The target is a bacterial DUF523 domain-containing protein.

Target sequence: MAGVAFVAHCLLNQNAKVYGGARCPGIYSPLVDVLRADGWRIEQMPCPELAFGGLNRFWAVREQYDTAAYRRHCQRLVAAVAGAIELHHKAGQEVVLVGLEGSPSMGVCITSSDPQRGGRPQWPDGTDELTLGQGIFMEELLAALAARGIPQPRVTGITHQLPGHDEASERTRLQAFLKH

Starting binder: MKLTEEQREAIKQAFEENPFSNYYIAIIAFKEAGFTKKEILEYLKEIGLNDSYYYDSSIEQAKKFHDVIRKILGV

Modelled complex:
Amino acid sequence: MAGVAFVAHCLLNQNAKVYGGARCPGIYSPLVDVLRADGWRIEQMPCPELAFGGLNRFWAVREQYDTAAYRRHCQRLVAAVAGAIELHHKAGQEVVLVGLEGSPSMGVCITSSDPQRGGRPQWPDGTDELTLGQGIFMEELLAALAARGIPQPRVTGITHQLPGHDEASERTRLQAFLKH
Amino acid sequence: MKLTEEQREAIKQAFEENPFSNYYIAIIAFKEAGFTKKEILEYLKEIGLNDSYYYDSSIEQAKKFHDVIRKILGV
Repeated sequence: MAGVAFVAHCLLNQNAKVYGGARCPGIYSPLVDVLRADGWRIEQMPCPELAFGGLNRFWAVREQYDTAAYRRHCQRLVAAVAGAIELHHKAGQEVVLVGLEGSPSMGVCITSSDPQRGGRPQWPDGTDELTLGQGIFMEELLAALAARGIPQPRVTGITHQLPGHDEASERTRLQAFLKH
Repeated sequence: MKLTEEQREAIKQAFEENPFSNYYIAIIAFKEAGFTKKEILEYLKEIGLNDSYYYDSSIEQAKKFHDVIRKILGV
């Protein structure tokens, strides 16, 4: 039996993304199709950005979210997710995390950063803000798991928002990641 | 700004030799070196690289690959 995949919220609900950010209606089916084909159970993580800033929020980068208030907000959401992960781990079930590369909250190795950003944002695509780093929610989640003594789950990121993305290549990488 | 033939070969070799090579981290390094989005995608395509050259890694391994590409680009 395959394990449990904890998936960034917007990958299963594109309508939760910042206005104009959806890449497909509803569910990102390339991810779901691979997970289901390999028998993985899917757990949707909460959307920290929607819960904090609402549906009509402007596109923001890591610097706008890296505040004490947003981190406390993430810590509250993370506590439930970390608890669920702990239960699965103690039950002997493998847990993996699926983030969203480029996200200021859910990035795994790639986040959005612009230290000079202020005032009215202008973002025709994501390339100008992309930087090496993790999203705030991801940082808080991994820290919470470490504080509980839970081994860090294997983590992968979805790149469908990034320039040069190819869906077939991503499917192949996801299949390899899940079969580990 | 133009990529030299030495840089092109070094980048290709870095992707082939590194078990944690990452197409998107290379895009970031190119941007930091001052290349435009159009230039980055064209140069990587000319070298024969695309997002199939992307392997899951830790943030520390991603930083290491990022450093390799930055060094080749002179930044």

Every structure and binding outcome here is a computed prediction, and none has been measured by experiment.

The first variant is I27→F + Y54→R + D56→L + K63→T. Binder I27 grazes target P163, Y54 lies against target T159 and R173, and K63 rests on target L132. Binder D56 touches the target's F177, hydrogen-bonds to its T156 and forms a salt bridge with its R173. Together the replacements are predicted to impair binding severely. F27 settles on target P163, but R54 and T63 hardly reach their partners, and L56 turns to target C109. Removing an acid and adding a base beside target R173 is a plausible cause, though no replacement is tested alone here.

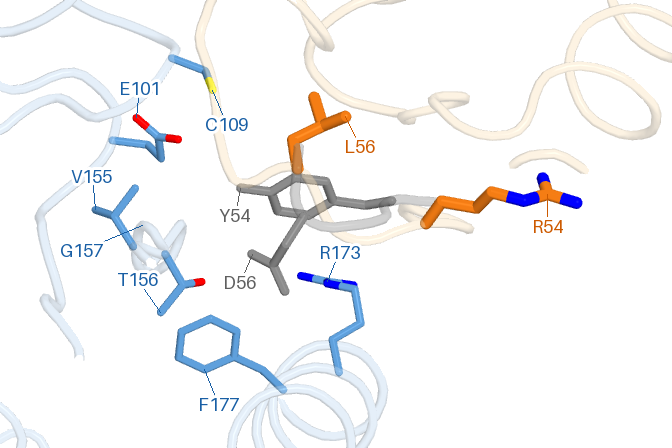
D56→L and Y54→R near target T156, R173 and F177, with old side chains gray, new ones orange and target residues blue. The close-ups each come from a single predicted structure, whose polar contacts are dashed; the description keeps to bonds found in a majority of the models.

S52→P alters a binder loop residue that brushes target S169. In our computational screen, it is predicted to weaken binding. P52 meets target D166 and binder Y54 gains a hydrogen bond to target R173, while binder D51 loses its hold on target H165 and D166. Proline restricts the backbone and may bend this loop into a less suitable shape.

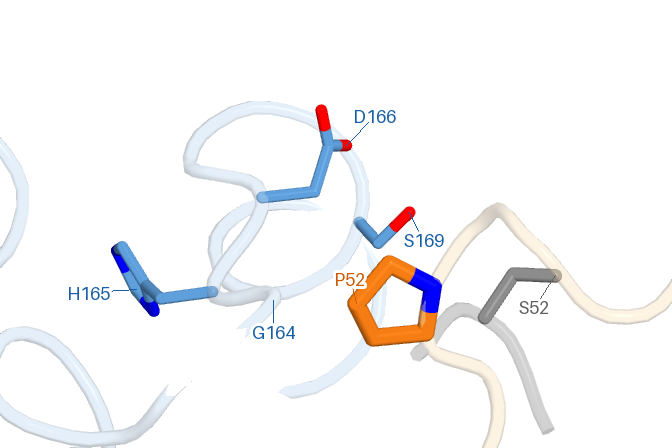
S52→P with target G164, H165, D166 and S169.

I27→A shortens a side chain in the binder's helix 2 that only skims target P163. The computed result is a probable impairment. A27 has no lasting contact, binder Y23 leaves target G164, and the D56 salt bridge opens, although binder S57 gains a backbone hydrogen bond to target V155. These scattered changes suggest that isoleucine helps position its helix.

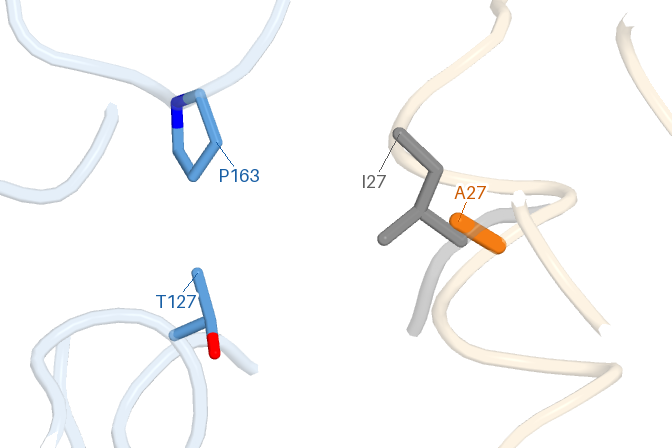
I27→A with target T127 and P163.

Y54→W + D56→K + A62→M + K63→M changes both binder loop residues facing target R173, along with helix 4 residues resting on target C109 and L132. The combination is expected to weaken binding greatly. No reliable bound arrangement emerges, so the new contacts are unknown. Lysine puts a positive charge where aspartate paired with arginine, but the three bulky nonpolar side chains could also be responsible.

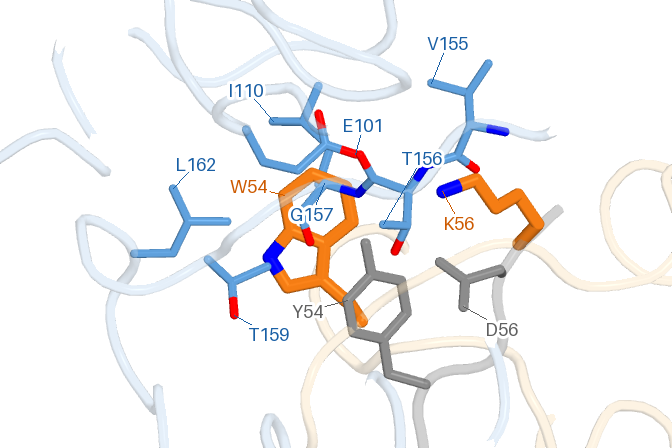
Y54→W and D56→K, overlaid on the earlier design's pose, near target T156, G157 and T159.

The next variant is Y24→L + I27→V + L41→V + I59→V. Binder Y24 nestles among target I110, T159, L162 and H165 and hydrogen-bonds to T159. Binder I59 covers target C109 and L132 through Q134, while I27 and L41 graze target P163 and G164, respectively. The screen predicts much weaker binding, and the binder's placement becomes uncertain. Every side chain shrinks, and position 24 loses its ring and hydroxyl, so the hydrophobic surfaces may no longer fill out against the target.

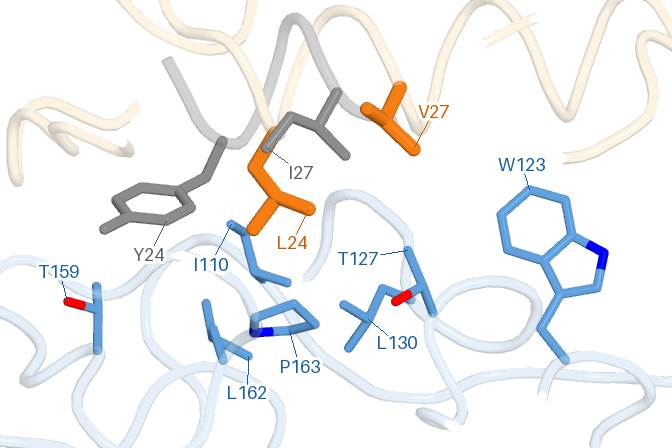
Y24→L and I27→V near target I110, T159, L162 and P163.

L41→R puts a charge in the binder's helix 3, where leucine lightly touches target G164. The modelled verdict is a probable loss of affinity. R41 finds no steady partner, binder Y23 leaves target G164, and binder Y24 trades its hydrogen bond to target T159 for one to the H165 backbone. A long, charged side chain may disturb packing that a nonpolar one supports.

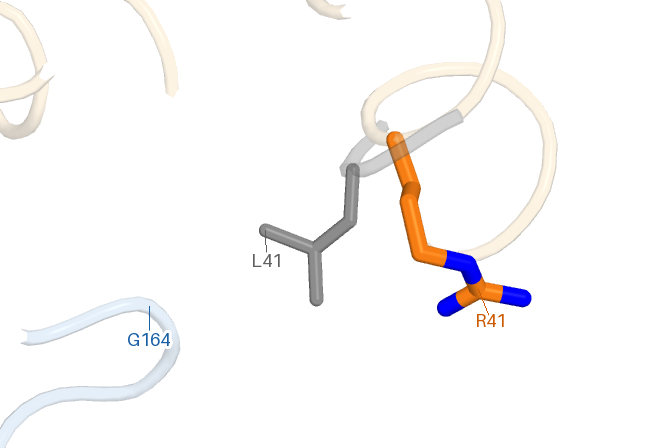
L41→R with target G164.

In Y23→S + I27→V + K31→Q + Y54→F, binder Y23 starts against target G164, I27 near target P163, and Y54 against target T159 and R173. Binder K31 hydrogen-bonds to the backbone of target D128 and L130. This set is predicted to reduce binding sharply. The binder shifts, S23, V27 and F54 make no stable contacts, and Q31 keeps only the bond to target L130. Binder Y24 gains bonds to the target's P163 and H165 backbone, apparently too little to offset losses spread across the site.

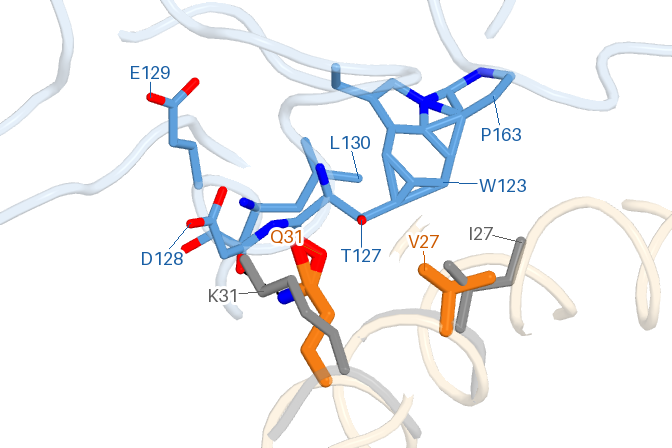
K31→Q and I27→V near target D128, L130 and P163.

I25→L + K31→T + K37→Q + D51→Y replaces binder I25, which lies on target I110, and both lysines near the target's T127–L130 stretch, where K31 bonds to backbone and K37 makes glancing contact. Binder D51 touches target H165 and D166 and hydrogen-bonds to the D166 backbone and S169. Binding is computed to be far weaker, with no dependable model of the complex. Losing two positive charges near acidic target D128 could matter, as could the bulk of the new tyrosine.

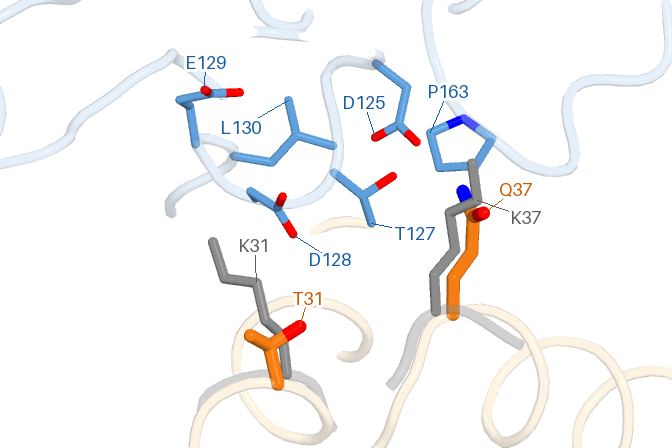
K37→Q and K31→T, overlaid on the earlier design's pose, near target D125, T127, D128 and L130.

A62→Q lengthens a residue in the binder's helix 4 that rests on target C109. The prediction is a probable improvement, and the variant becomes the working design. Q62 keeps that contact, while binder Y54 gains contact with target E101 and a hydrogen bond to the target's G157 backbone. The D56 salt bridge is lost. Glutamine may seat the helix and neighboring loop better, though its own partner is unchanged.

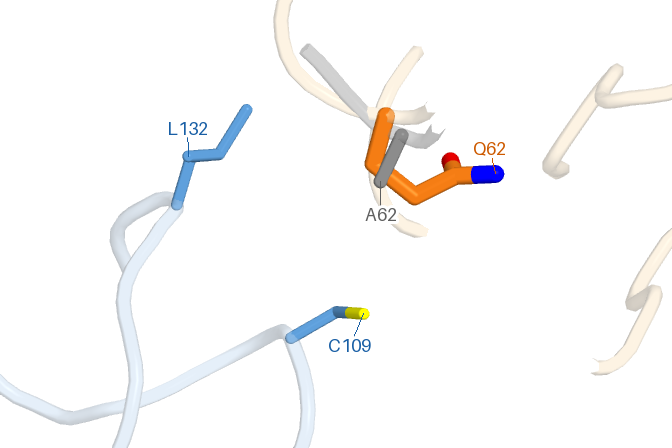
A62→Q with target C109 and L132.

Y54→G removes a binder side chain that now touches target E101, G157, T159 and R173 and hydrogen-bonds to the first two. It is expected to impair binding relative to the working design. G54 makes no persistent contact, and binder D51 slides from target H165 and D166 toward S169. Glycine offers no side chain for packing and may also loosen the loop.

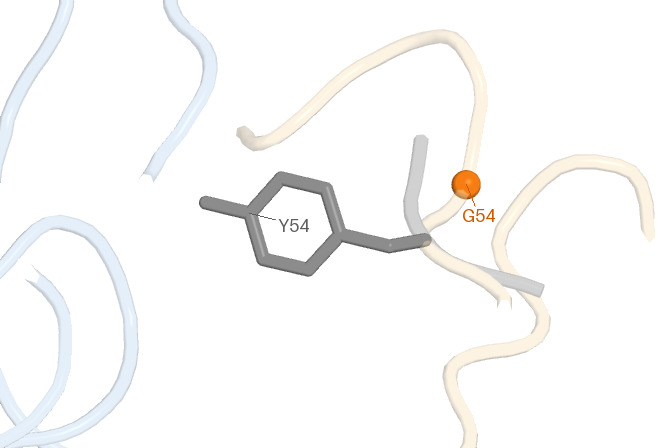
Y54→G, with the old binder overlaid on the new pose and no target residue close enough to draw.

K31→L + S58→T + I59→L + Q62→L alters the binder lysine bonded to the target's D128 and L130 backbone, plus three residues around target C109. Of these, S58 is marginal, Q62 rests on it, and I59 also covers target L132 and G133. The screen predicts a steep drop in binding and yields no trustworthy complex. Leucine cannot donate the side-chain hydrogen bonds of K31, although the changes near target C109 may contribute too.

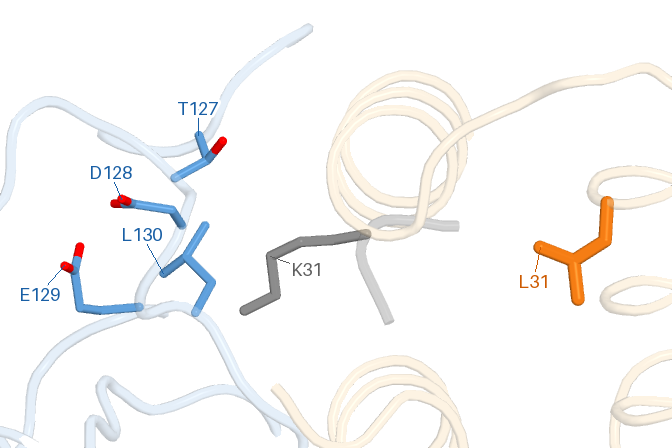
K31→L, overlaid on the earlier design's pose, with target T127, D128, E129 and L130.

Y23→L exchanges the binder ring lying on target G164 for a branched aliphatic group. The computed outcome is a probable large impairment, with the bound position left unresolved. So small a contact hardly explains so large an effect. The ring may also support the binder's own fold, which would fit the poor showing of the variant containing serine here.

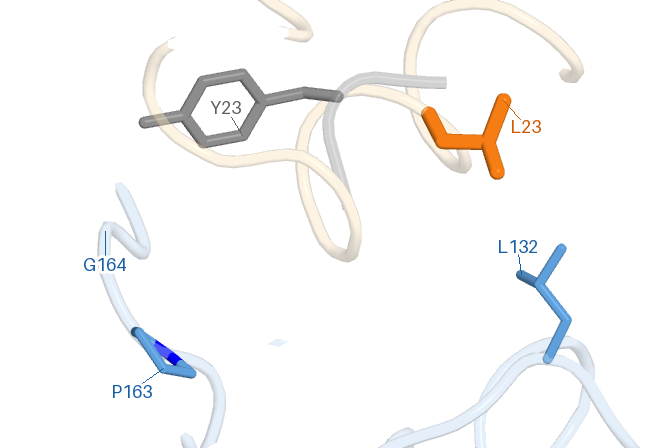
Y23→L with target L132, P163 and G164.

In L41→I + D51→A + Y54→I + I59→L, binder L41 begins on target P163, and D51 lies against target H165 and D166, close to the latter's like charge. Binder Y54 spans target E101, G157, T159 and R173, and I59 covers target C109, L132 and G133. The set is predicted to improve binding, and all four replacements enter the working design. I41 loses steady contact, A51 only skims the target, I54 rests on target R173, and L59 also reaches target Q134. Binder Y24 exchanges its bond to target T159 for bonds to the P163 and H165 backbone, and Y23 leaves target G164. Relief of repulsion at position 51 and a better fit at 59 are plausible reasons, but neither is isolated.

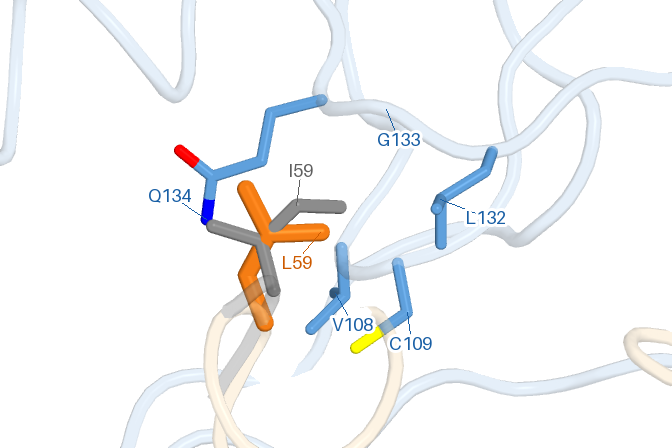
I59→L with target V108, C109, L132, G133 and Q134.

K37→H + S58→V + Q62→M + K63→I replaces binder K37, now in a salt bridge with target D128. It also replaces S58 and Q62, beside target C109, and K63, on target L132. Predicted binding falls far below that of the working design, and no convincing placement is found. Histidine is shorter than lysine and mostly neutral, so it would be a poor salt-bridge partner. The three nonpolar replacements may also disturb the seating of helix 4.

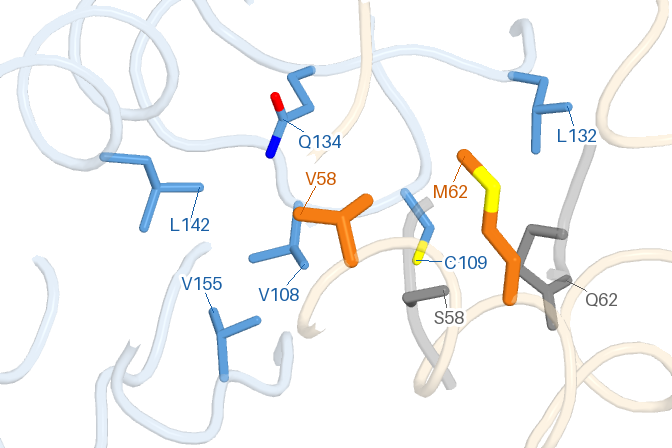
Q62→M and S58→V near target V108, C109, L132 and Q134.

I25→V + K31→M + S52→D + Q62→A changes binder residues that respectively touch target I110, bond to its D128 backbone, brush its S169 and rest on its C109. The result is a severe predicted loss of binding, without a credible complex to inspect. Methionine lacks lysine's charged donor group, aspartate puts an acid back in the loop near target D166, and alanine undoes an earlier gain. Their shares cannot be separated.

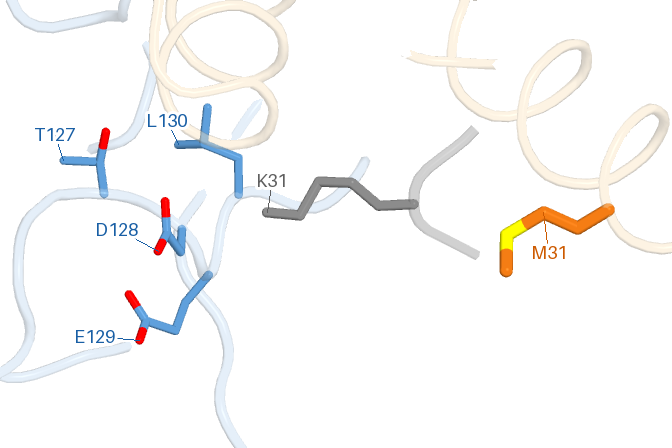
K31→M, overlaid on the earlier design's pose, with target T127, D128, E129 and L130.

N50→T changes a binder loop residue with no regular target contact. It is expected to weaken binding. T50 makes no such contact either, so the interface offers no explanation. A beta-branched residue may suit the loop's shape less well than asparagine.

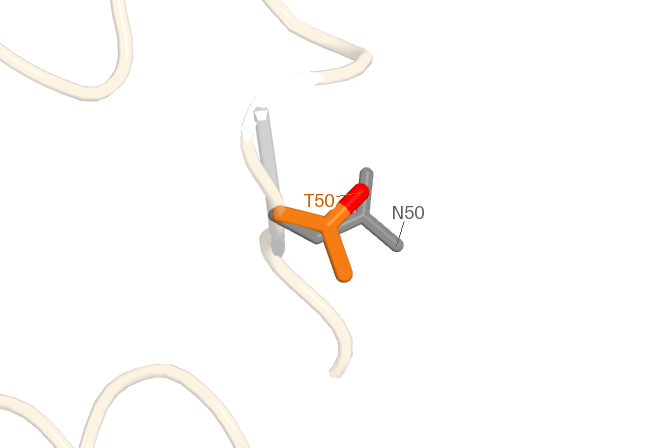
N50→T, with no target residue close enough to draw.

The best design overall carries L41→I + D51→A + Y54→I + I59→L + A62→Q. It is predicted to bind better than the starting binder, with a confidently modelled interface.

Final binder: MKLTEEQREAIKQAFEENPFSNYYIAIIAFKEAGFTKKEIIEYLKEIGLNASYIYDSSLEQQKKFHDVIRKILGV

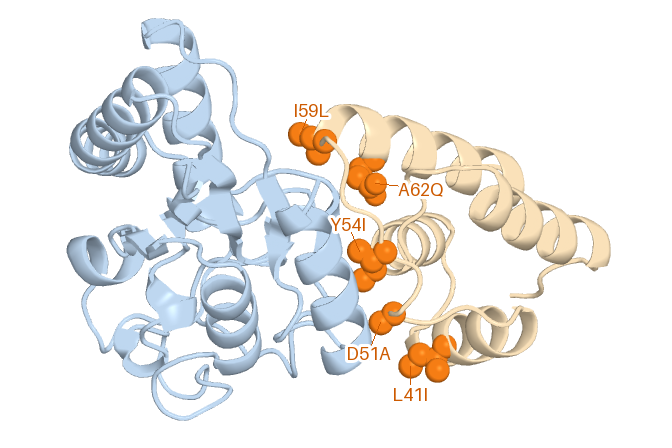
The whole final complex, with the target pale blue, the binder pale orange and side chains that differ from the start as orange spheres.

The predictions favor a hydrophobic center with well-placed polar partners around it. On binder helix 2, Y24 provides a ring against target I110, T159, L162 and P163 while hydrogen-bonding to target backbone. Binder I25 and I28 add aliphatic cover over target I110, with I28 extending to L130 and T131. On binder helix 4, L59 and Q62 meet target C109, and L59, K63 and H66 surround target L132.

At the edges, the favored design sets binder K31 and K37 against target D128. Binder D56 hydrogen-bonds to target T156 and again pairs with R173, beside the nonpolar binder I54. Small, neutral binder A51 sits near acidic target D166. Every variant replacing Y24, K31, K37 or D56 is predicted to bind much worse, though each carries other replacements too.

Single replacements argue against leucine at binder position 23, alanine at 27, arginine at 41, threonine at 50, proline at 52 and glycine at 54. Several of these positions make little or no contact with the target, so the predictions also favor preserving the residues that appear to hold the binding surface in shape.